# Refining a nanobody against a PqqD family protein

The target is a PqqD family protein from the Terrabacteria group: MKLKSSFVTHNTDAEHVMISVDSQAFSGLVRSNSTAAYIVEMLKAGATESQLVGACLERYEVDELEAQAGVAYVLEMLRAIDALDE

The starting nanobody (VHH) is: EVQLVESGGGVVQPGGSLRLSCAASGFTSSNNVMYWYRQAAGIERELIASIFGDIFELYVDSVKGRFTISRDNSENTMYLQMNSLRAEDTGLYYCAKAAGRGFILARYASYIDYWGQGTLVTVSS

The site has two parts. The nanobody's CDR2 forms backbone hydrogen bonds along a target strand and the adjoining loop, at Leu29, Arg31 and Asn33. CDR3 covers a target helix carrying Tyr73, Glu76, Met77, Ala80 and Ile81. Numbering is sequential along each chain, with no antibody scheme.

All structures and binding effects here are computed estimates that experiments would have to confirm. Replacements are always in the nanobody, and each mutant is compared with the parent, meaning the best design so far.

## The helix face and the strand edge

The first mutant combines Phe52Thr, Asp54Ala, Phe103Ile and Ile104Asn. In the parent, Phe52 rests on target Tyr73, Asp54 has a backbone hydrogen bond with target Asn33, Phe103 covers target Glu76, Met77 and Ala80, and Ile104 has no lasting contact. The mutant behaves as a compromised binder in the model. Thr52 keeps its partner, Ile103 trades target Ala80 for Tyr73, and Ala54 loses the hydrogen bond. That loss or the removal of two aromatic rings could be responsible.

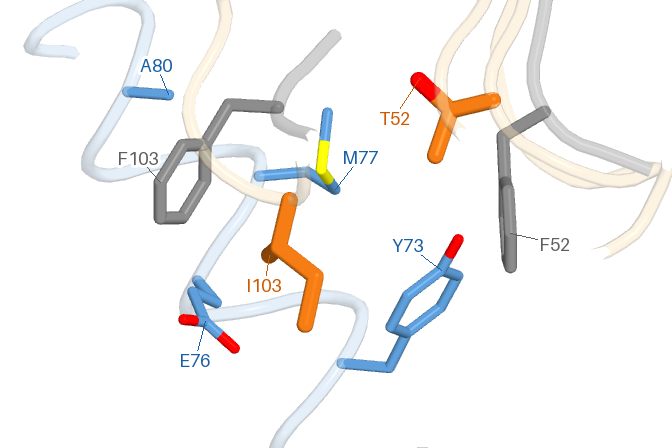
Phe103Ile and Phe52Thr beside target Tyr73, Glu76, Met77 and Ala80, with old side chains gray, new ones orange and target residues blue. Dashes in these pictures mark polar contacts in a single prediction; the discussion ignores those that don't recur across predictions.

Tyr59Met changes a residue whose backbone pairs with target Leu29. Predicted engagement of the target wanes sharply. The backbone bond survives, while the binder's Phe103 loses contact with target Met77. The local contacts do not explain so large a drop.

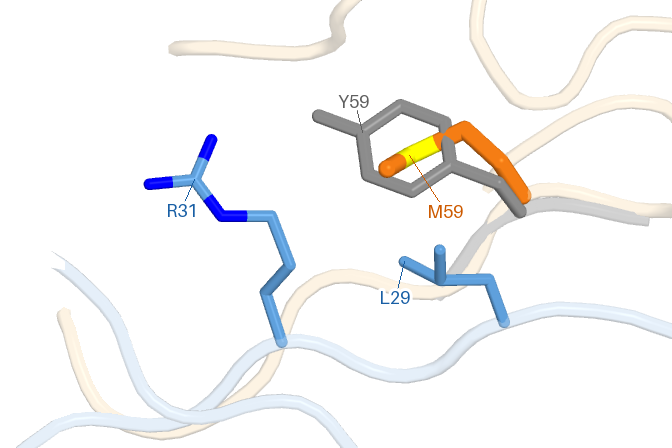
Tyr59Met with target Leu29 and Arg31.

Next come Phe52Tyr, Arg101Ser, Ile104Thr and Arg107Leu. Phe52 lies against target Tyr73, which Arg101 only grazes, and Arg107 hydrogen-bonds to the backbone of target Ala25. The set is predicted to leave the binder on par with the parent, which stays. Leu107 now meets target Ile81, and Phe103 adds target Tyr73, so new packing may offset the lost hydrogen bond.

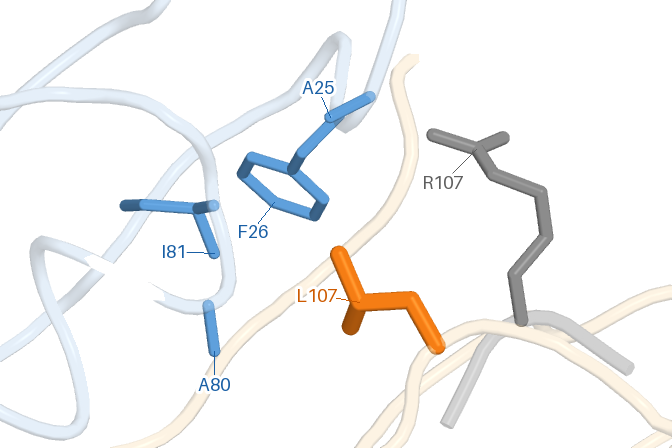
Arg107Leu among target Ala25, Phe26, Ala80 and Ile81.

Another mutant carries Ile55His, Leu58Tyr, Tyr59Trp and Leu105Asp. Ile55 and Tyr59 pair with the target backbone, Leu58 sits on target Phe26 and Val30, and Leu105 on target Ala80 and Ile81. The mutant is predicted to bind far less favorably than the parent, and no reliable pose emerges. Crowding at 58 and a charge against nonpolar surface at 105 are both plausible causes.

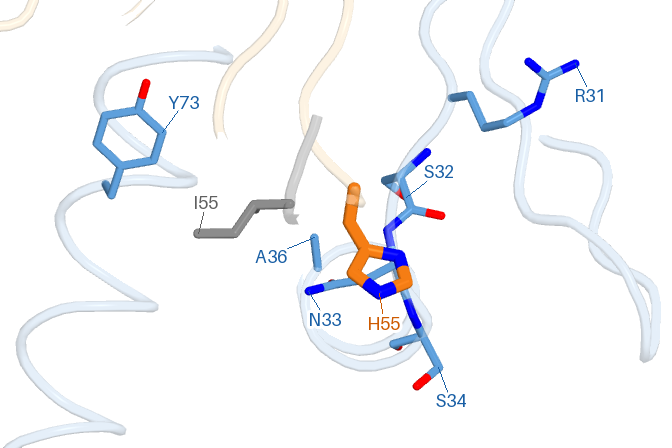
Ile55His, overlaid on the parent's pose, near target Arg31, Ser32, Asn33 and Tyr73.

Tyr59Trp with Phe103Tyr alters both the strand partner of target Leu29 and the ring covering the target helix. The pair greatly weakens predicted binding. Trp59 adds packing on target Leu29 and Arg31, but Tyr103 retains only target Ala80, and Asp54 loses its bond to target Asn33. Local gains apparently cannot pay for a poorer fit elsewhere.

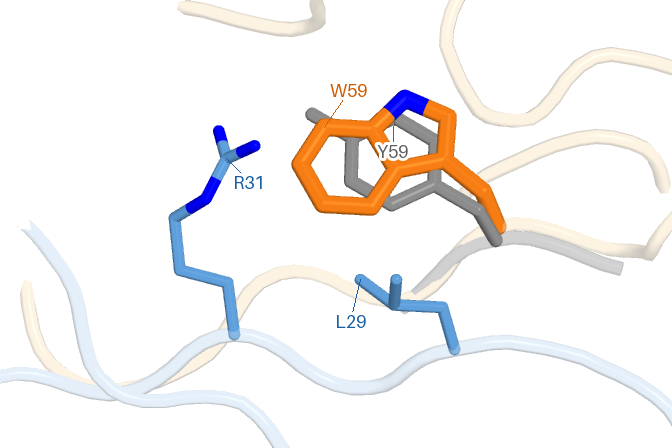
Tyr59Trp beside target Leu29 and Arg31.

Val33Gln, Tyr59Val, Arg101Ile and Phe103Tyr revisit those two positions, adding Arg101, at the fringe of target Tyr73, and CDR1's Val33, which has no steady partner. The computed outcome is a strongly destabilized complex. The pose is too uncertain to interpret, though Tyr59 is again among the residues replaced.

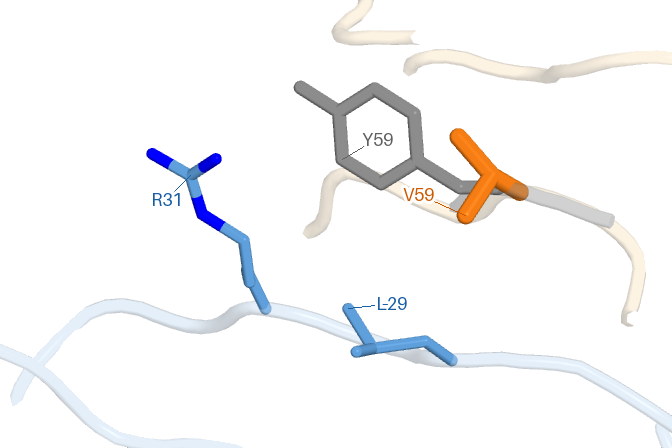
Tyr59Val with target Leu29 and Arg31.

## CDR3 along the helix

Asp54Glu, Arg101Thr, Phe103His and Ile104Leu mainly concern the bond to target Asn33 and the packing on target Glu76, Met77 and Ala80. This mutant is modelled as a poorer binder. Glu54 keeps the backbone bond, but His103 holds only target Ala80, and Leu104 merely brushes target Met77. The smaller, more polar histidine probably covers the helix less well, although it is not tested alone.

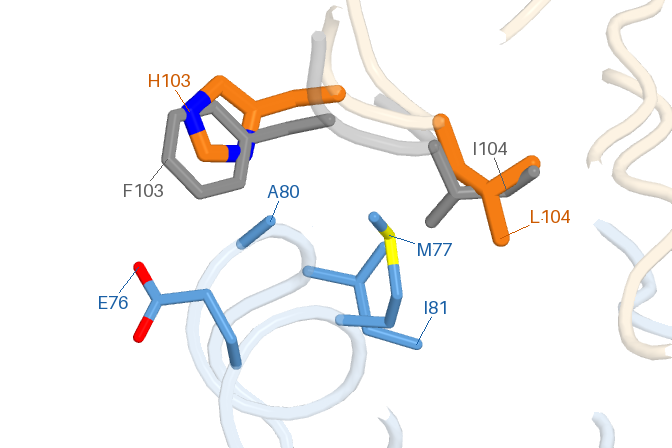
Phe103His and Ile104Leu against target Glu76, Met77, Ala80 and Ile81.

Phe103Arg and Arg107Leu replace that same ring and the arginine bonded to target Ala25. Predicted engagement intensifies, and this mutant becomes the parent. Arg103 lies against target Tyr73 and hydrogen-bonds to it, while Leu107 contacts target Ile81. Arginine offers both a long aliphatic stem and a polar tip, and leucine suits a nonpolar neighbor, so either could contribute.

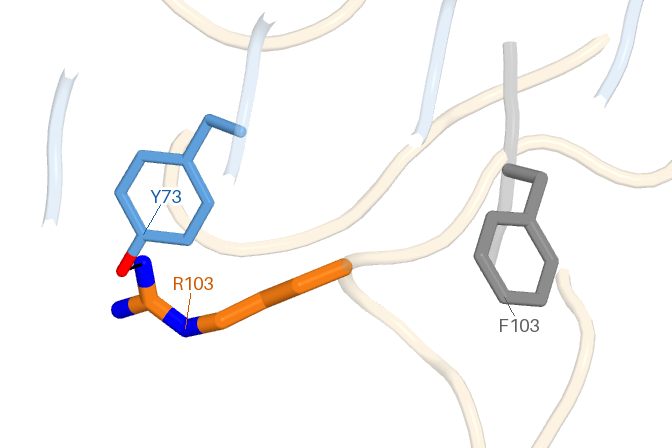
Phe103Arg at target Tyr73, with the old binder overlaid on the new pose.

The following mutant has Phe52Tyr, Arg103Phe, Leu107Arg and Tyr108His. Phe52 and Arg103 share target Tyr73, Leu107 touches target Ile81, and Tyr108 has no regular contact. These replacements are expected to make the binder inferior to the parent. Phe103 settles on target Met77 and Ala80, and Arg107 returns to target Ala25. Undoing the previous pair is the simplest explanation, but the other two replacements may matter.

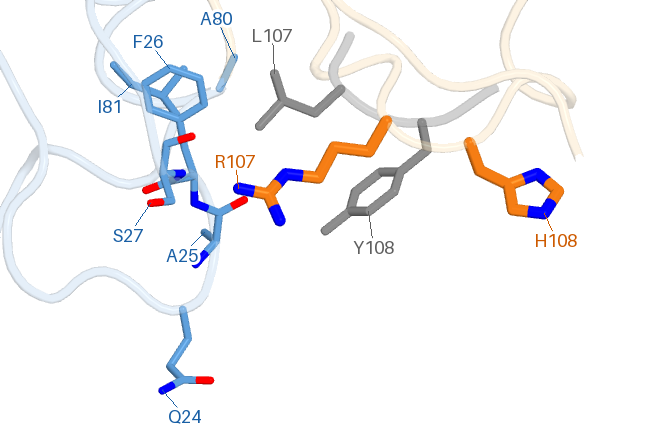
Leu107Arg and Tyr108His near target Ala25, Phe26, Ala80 and Ile81.

## CDR2 between strand and helix

Phe56Tyr adds a hydroxyl to a ring that, in this parent, rests on target Met77. The mutant is predicted to bind more favorably than the parent, so it is carried forward. Tyr56 touches both target Ser32 and Met77. The ring likely preserves packing on the methionine while its polar end suits the serine's surroundings.

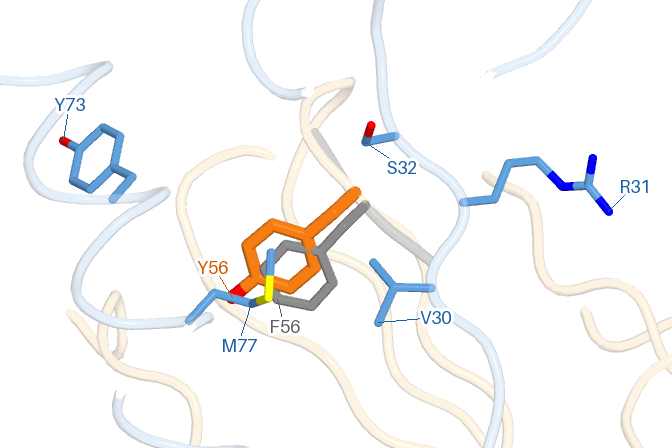
Phe56Tyr among target Val30, Ser32, Tyr73 and Met77.

Leu58Asp replaces the side chain lying on target Phe26 and Val30. It drastically weakens predicted binding, and the binder can no longer be placed with confidence. A carboxylate is costly to strip of water, and these nonpolar partners presumably offer nothing in return.

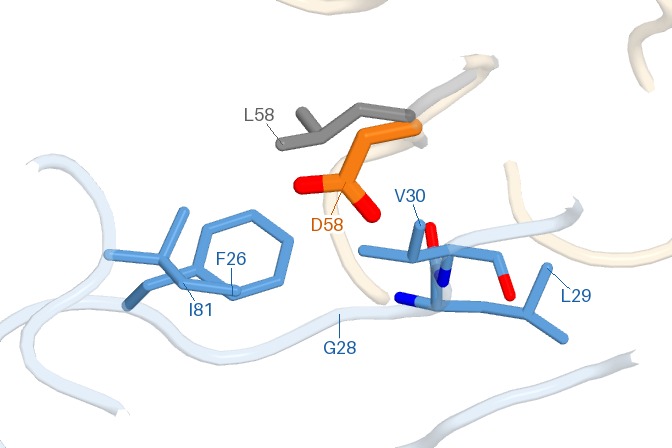
Leu58Asp, overlaid on the parent's pose, near target Phe26, Val30 and Ile81.

Phe52Tyr with Tyr56Phe adds a hydroxyl to the ring on target Tyr73 and removes one from the ring on target Ser32 and Met77. The modelled result is a less stable complex. Phe56 exchanges target Ser32 for Tyr73, and Arg103 and Leu105 lose some helix packing, although Arg103 gains a backbone hydrogen bond. Given the effect of Phe56Tyr alone, its reversal is the likelier cause.

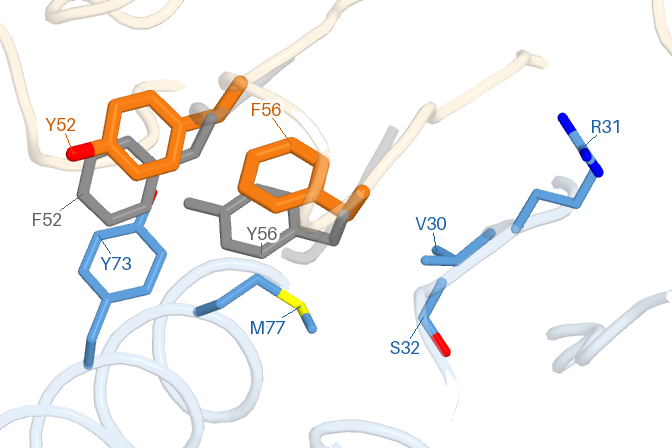
Tyr56Phe and Phe52Tyr with target Ser32, Tyr73 and Met77.

Phe52Ile, Leu58Ile, Tyr59His and Arg103Ile together alter contacts with target Tyr73, Phe26, Val30 and Leu29. The mutant behaves as a severely compromised binder in the prediction, with no dependable pose. Isoleucine branches close to the backbone and may fit these places badly, but no single replacement can be blamed.

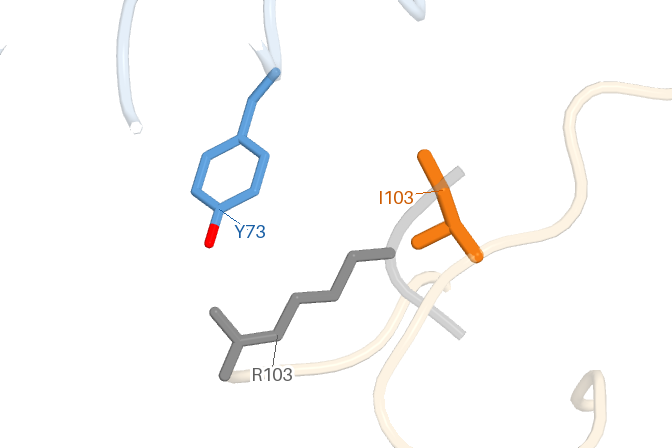
Arg103Ile, overlaid on the parent's pose, beside target Tyr73.

Phe52Arg, Tyr56Arg, Glu57Ser and Tyr59Arg all fall in CDR2. The three aromatic residues contact target Tyr73, Ser32, Met77 and Leu29, while Glu57 forms a salt bridge with target Arg31. Computed engagement falls steeply, and the binding geometry is unresolved. Lost ring packing and added positive charge near target Arg31 are reasonable suspects.

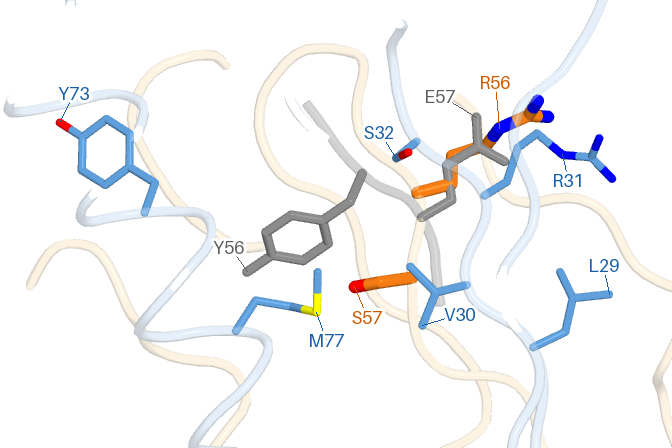
Tyr56Arg and Glu57Ser, overlaid on the parent's pose, near target Arg31, Ser32 and Met77.

## Around target Met77 and Arg31

Leu105Ser changes a residue now packed against target Met77 and Ala80. It is predicted to make the binder far inferior to the parent. Ser105 hydrogen-bonds to the backbone of target Ala80 but no longer reaches Met77. CDR3 also rearranges, with Arg101 and Gly102 gaining helix contacts as Arg103 loses its packing on target Tyr73. The new contacts seem a poor substitute for leucine's nonpolar bulk.

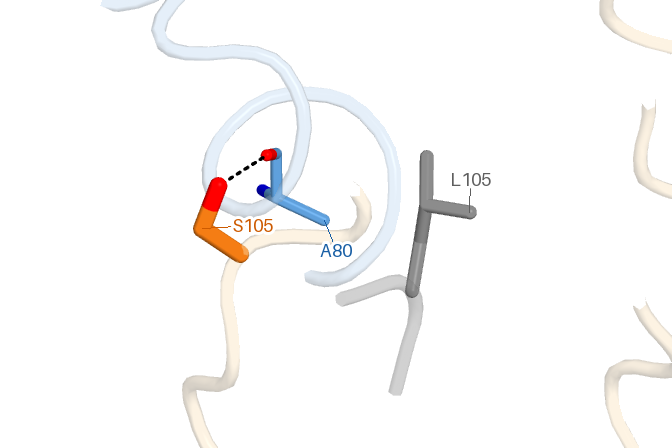
Leu105Ser at target Ala80, with the old binder overlaid on the new pose.

Tyr56Val puts a small branched residue in place of the ring on target Ser32 and Met77. This mutant is computed to bind much less favorably. Val56 touches target Tyr73 and Met77 but misses Ser32, and Arg103 again stops packing on target Tyr73. Valine is probably too short to span strand and helix.

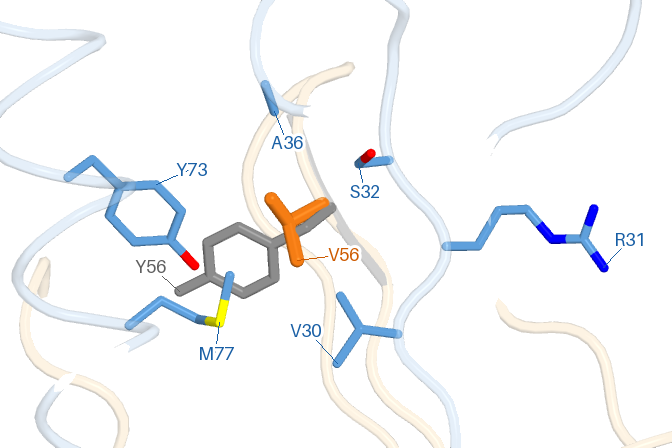
Tyr56Val among target Val30, Ser32, Tyr73 and Met77.

Glu57Trp, Ala98Lys, Arg103Phe and Ile104Thr come as one set. Glu57 holds target Arg31 by backbone pairing, packing and the salt bridge. Ala98 has no stable contact, Arg103 bonds to target Tyr73, and Ile104 grazes target Glu76. The set strengthens predicted binding and is kept. Trp57 gives up the salt bridge, retains the backbone bond and lies on target Arg31 and Ser32, while Phe103 covers target Tyr73 and Glu76. Lys98 and Thr104 add no contacts. An indole against arginine could provide a cation-pi interaction, but its contribution is not isolated.

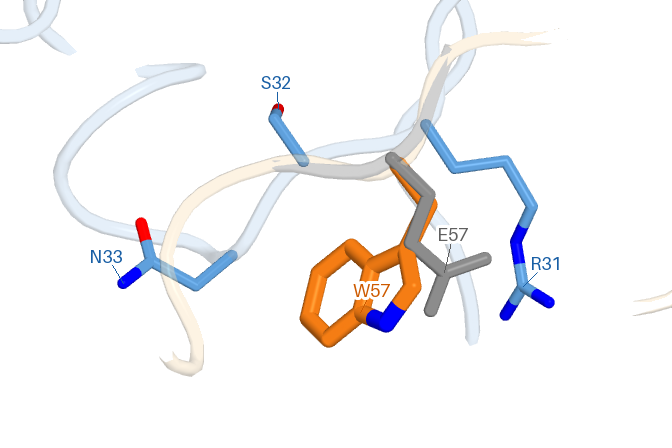
Glu57Trp with target Arg31, Ser32 and Asn33.

## The whole interface

That last mutant is the best design overall: EVQLVESGGGVVQPGGSLRLSCAASGFTSSNNVMYWYRQAAGIERELIASIFGDIYWLYVDSVKGRFTISRDNSENTMYLQMNSLRAEDTGLYYCAKKAGRGFTLALYASYIDYWGQGTLVTVSS

It carries Phe56Tyr, Glu57Trp, Ala98Lys, Ile104Thr and Arg107Leu, with position 103 back at phenylalanine. Its interface is modelled confidently, and it is predicted to bind far better than the starting nanobody.

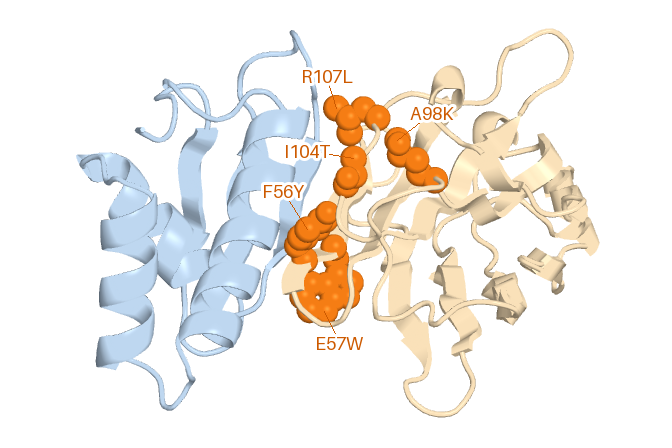
The final complex, with the target pale blue, the binder pale orange and side chains that differ from the start as orange spheres.

Along the strand, the predictions favor a binder whose residues 55, 57 and 59 pair with the backbone of target Asn33, Arg31 and Leu29, supported by framework Asp61 at target Ser27 and Lys64 at target Leu29. They favor tyrosine at 56 to span target Ser32 and Met77, leucine at 58 on target Phe26 and Val30, and tyrosine at 59, since every mutant lacking it fares much worse. Position 57 accepts tryptophan, so the salt bridge appears dispensable.

On the target helix, they favor mostly nonpolar cover, with binder Phe52 on Tyr73, Leu105 on Met77 and Ala80, and Leu107 on Ile81. Binder position 103 can be phenylalanine or arginine, depending on the accompanying replacements. They argue against a charge at 58, a small polar residue at 105, a short side chain at 56, and a cluster of arginines in place of the CDR2 aromatics.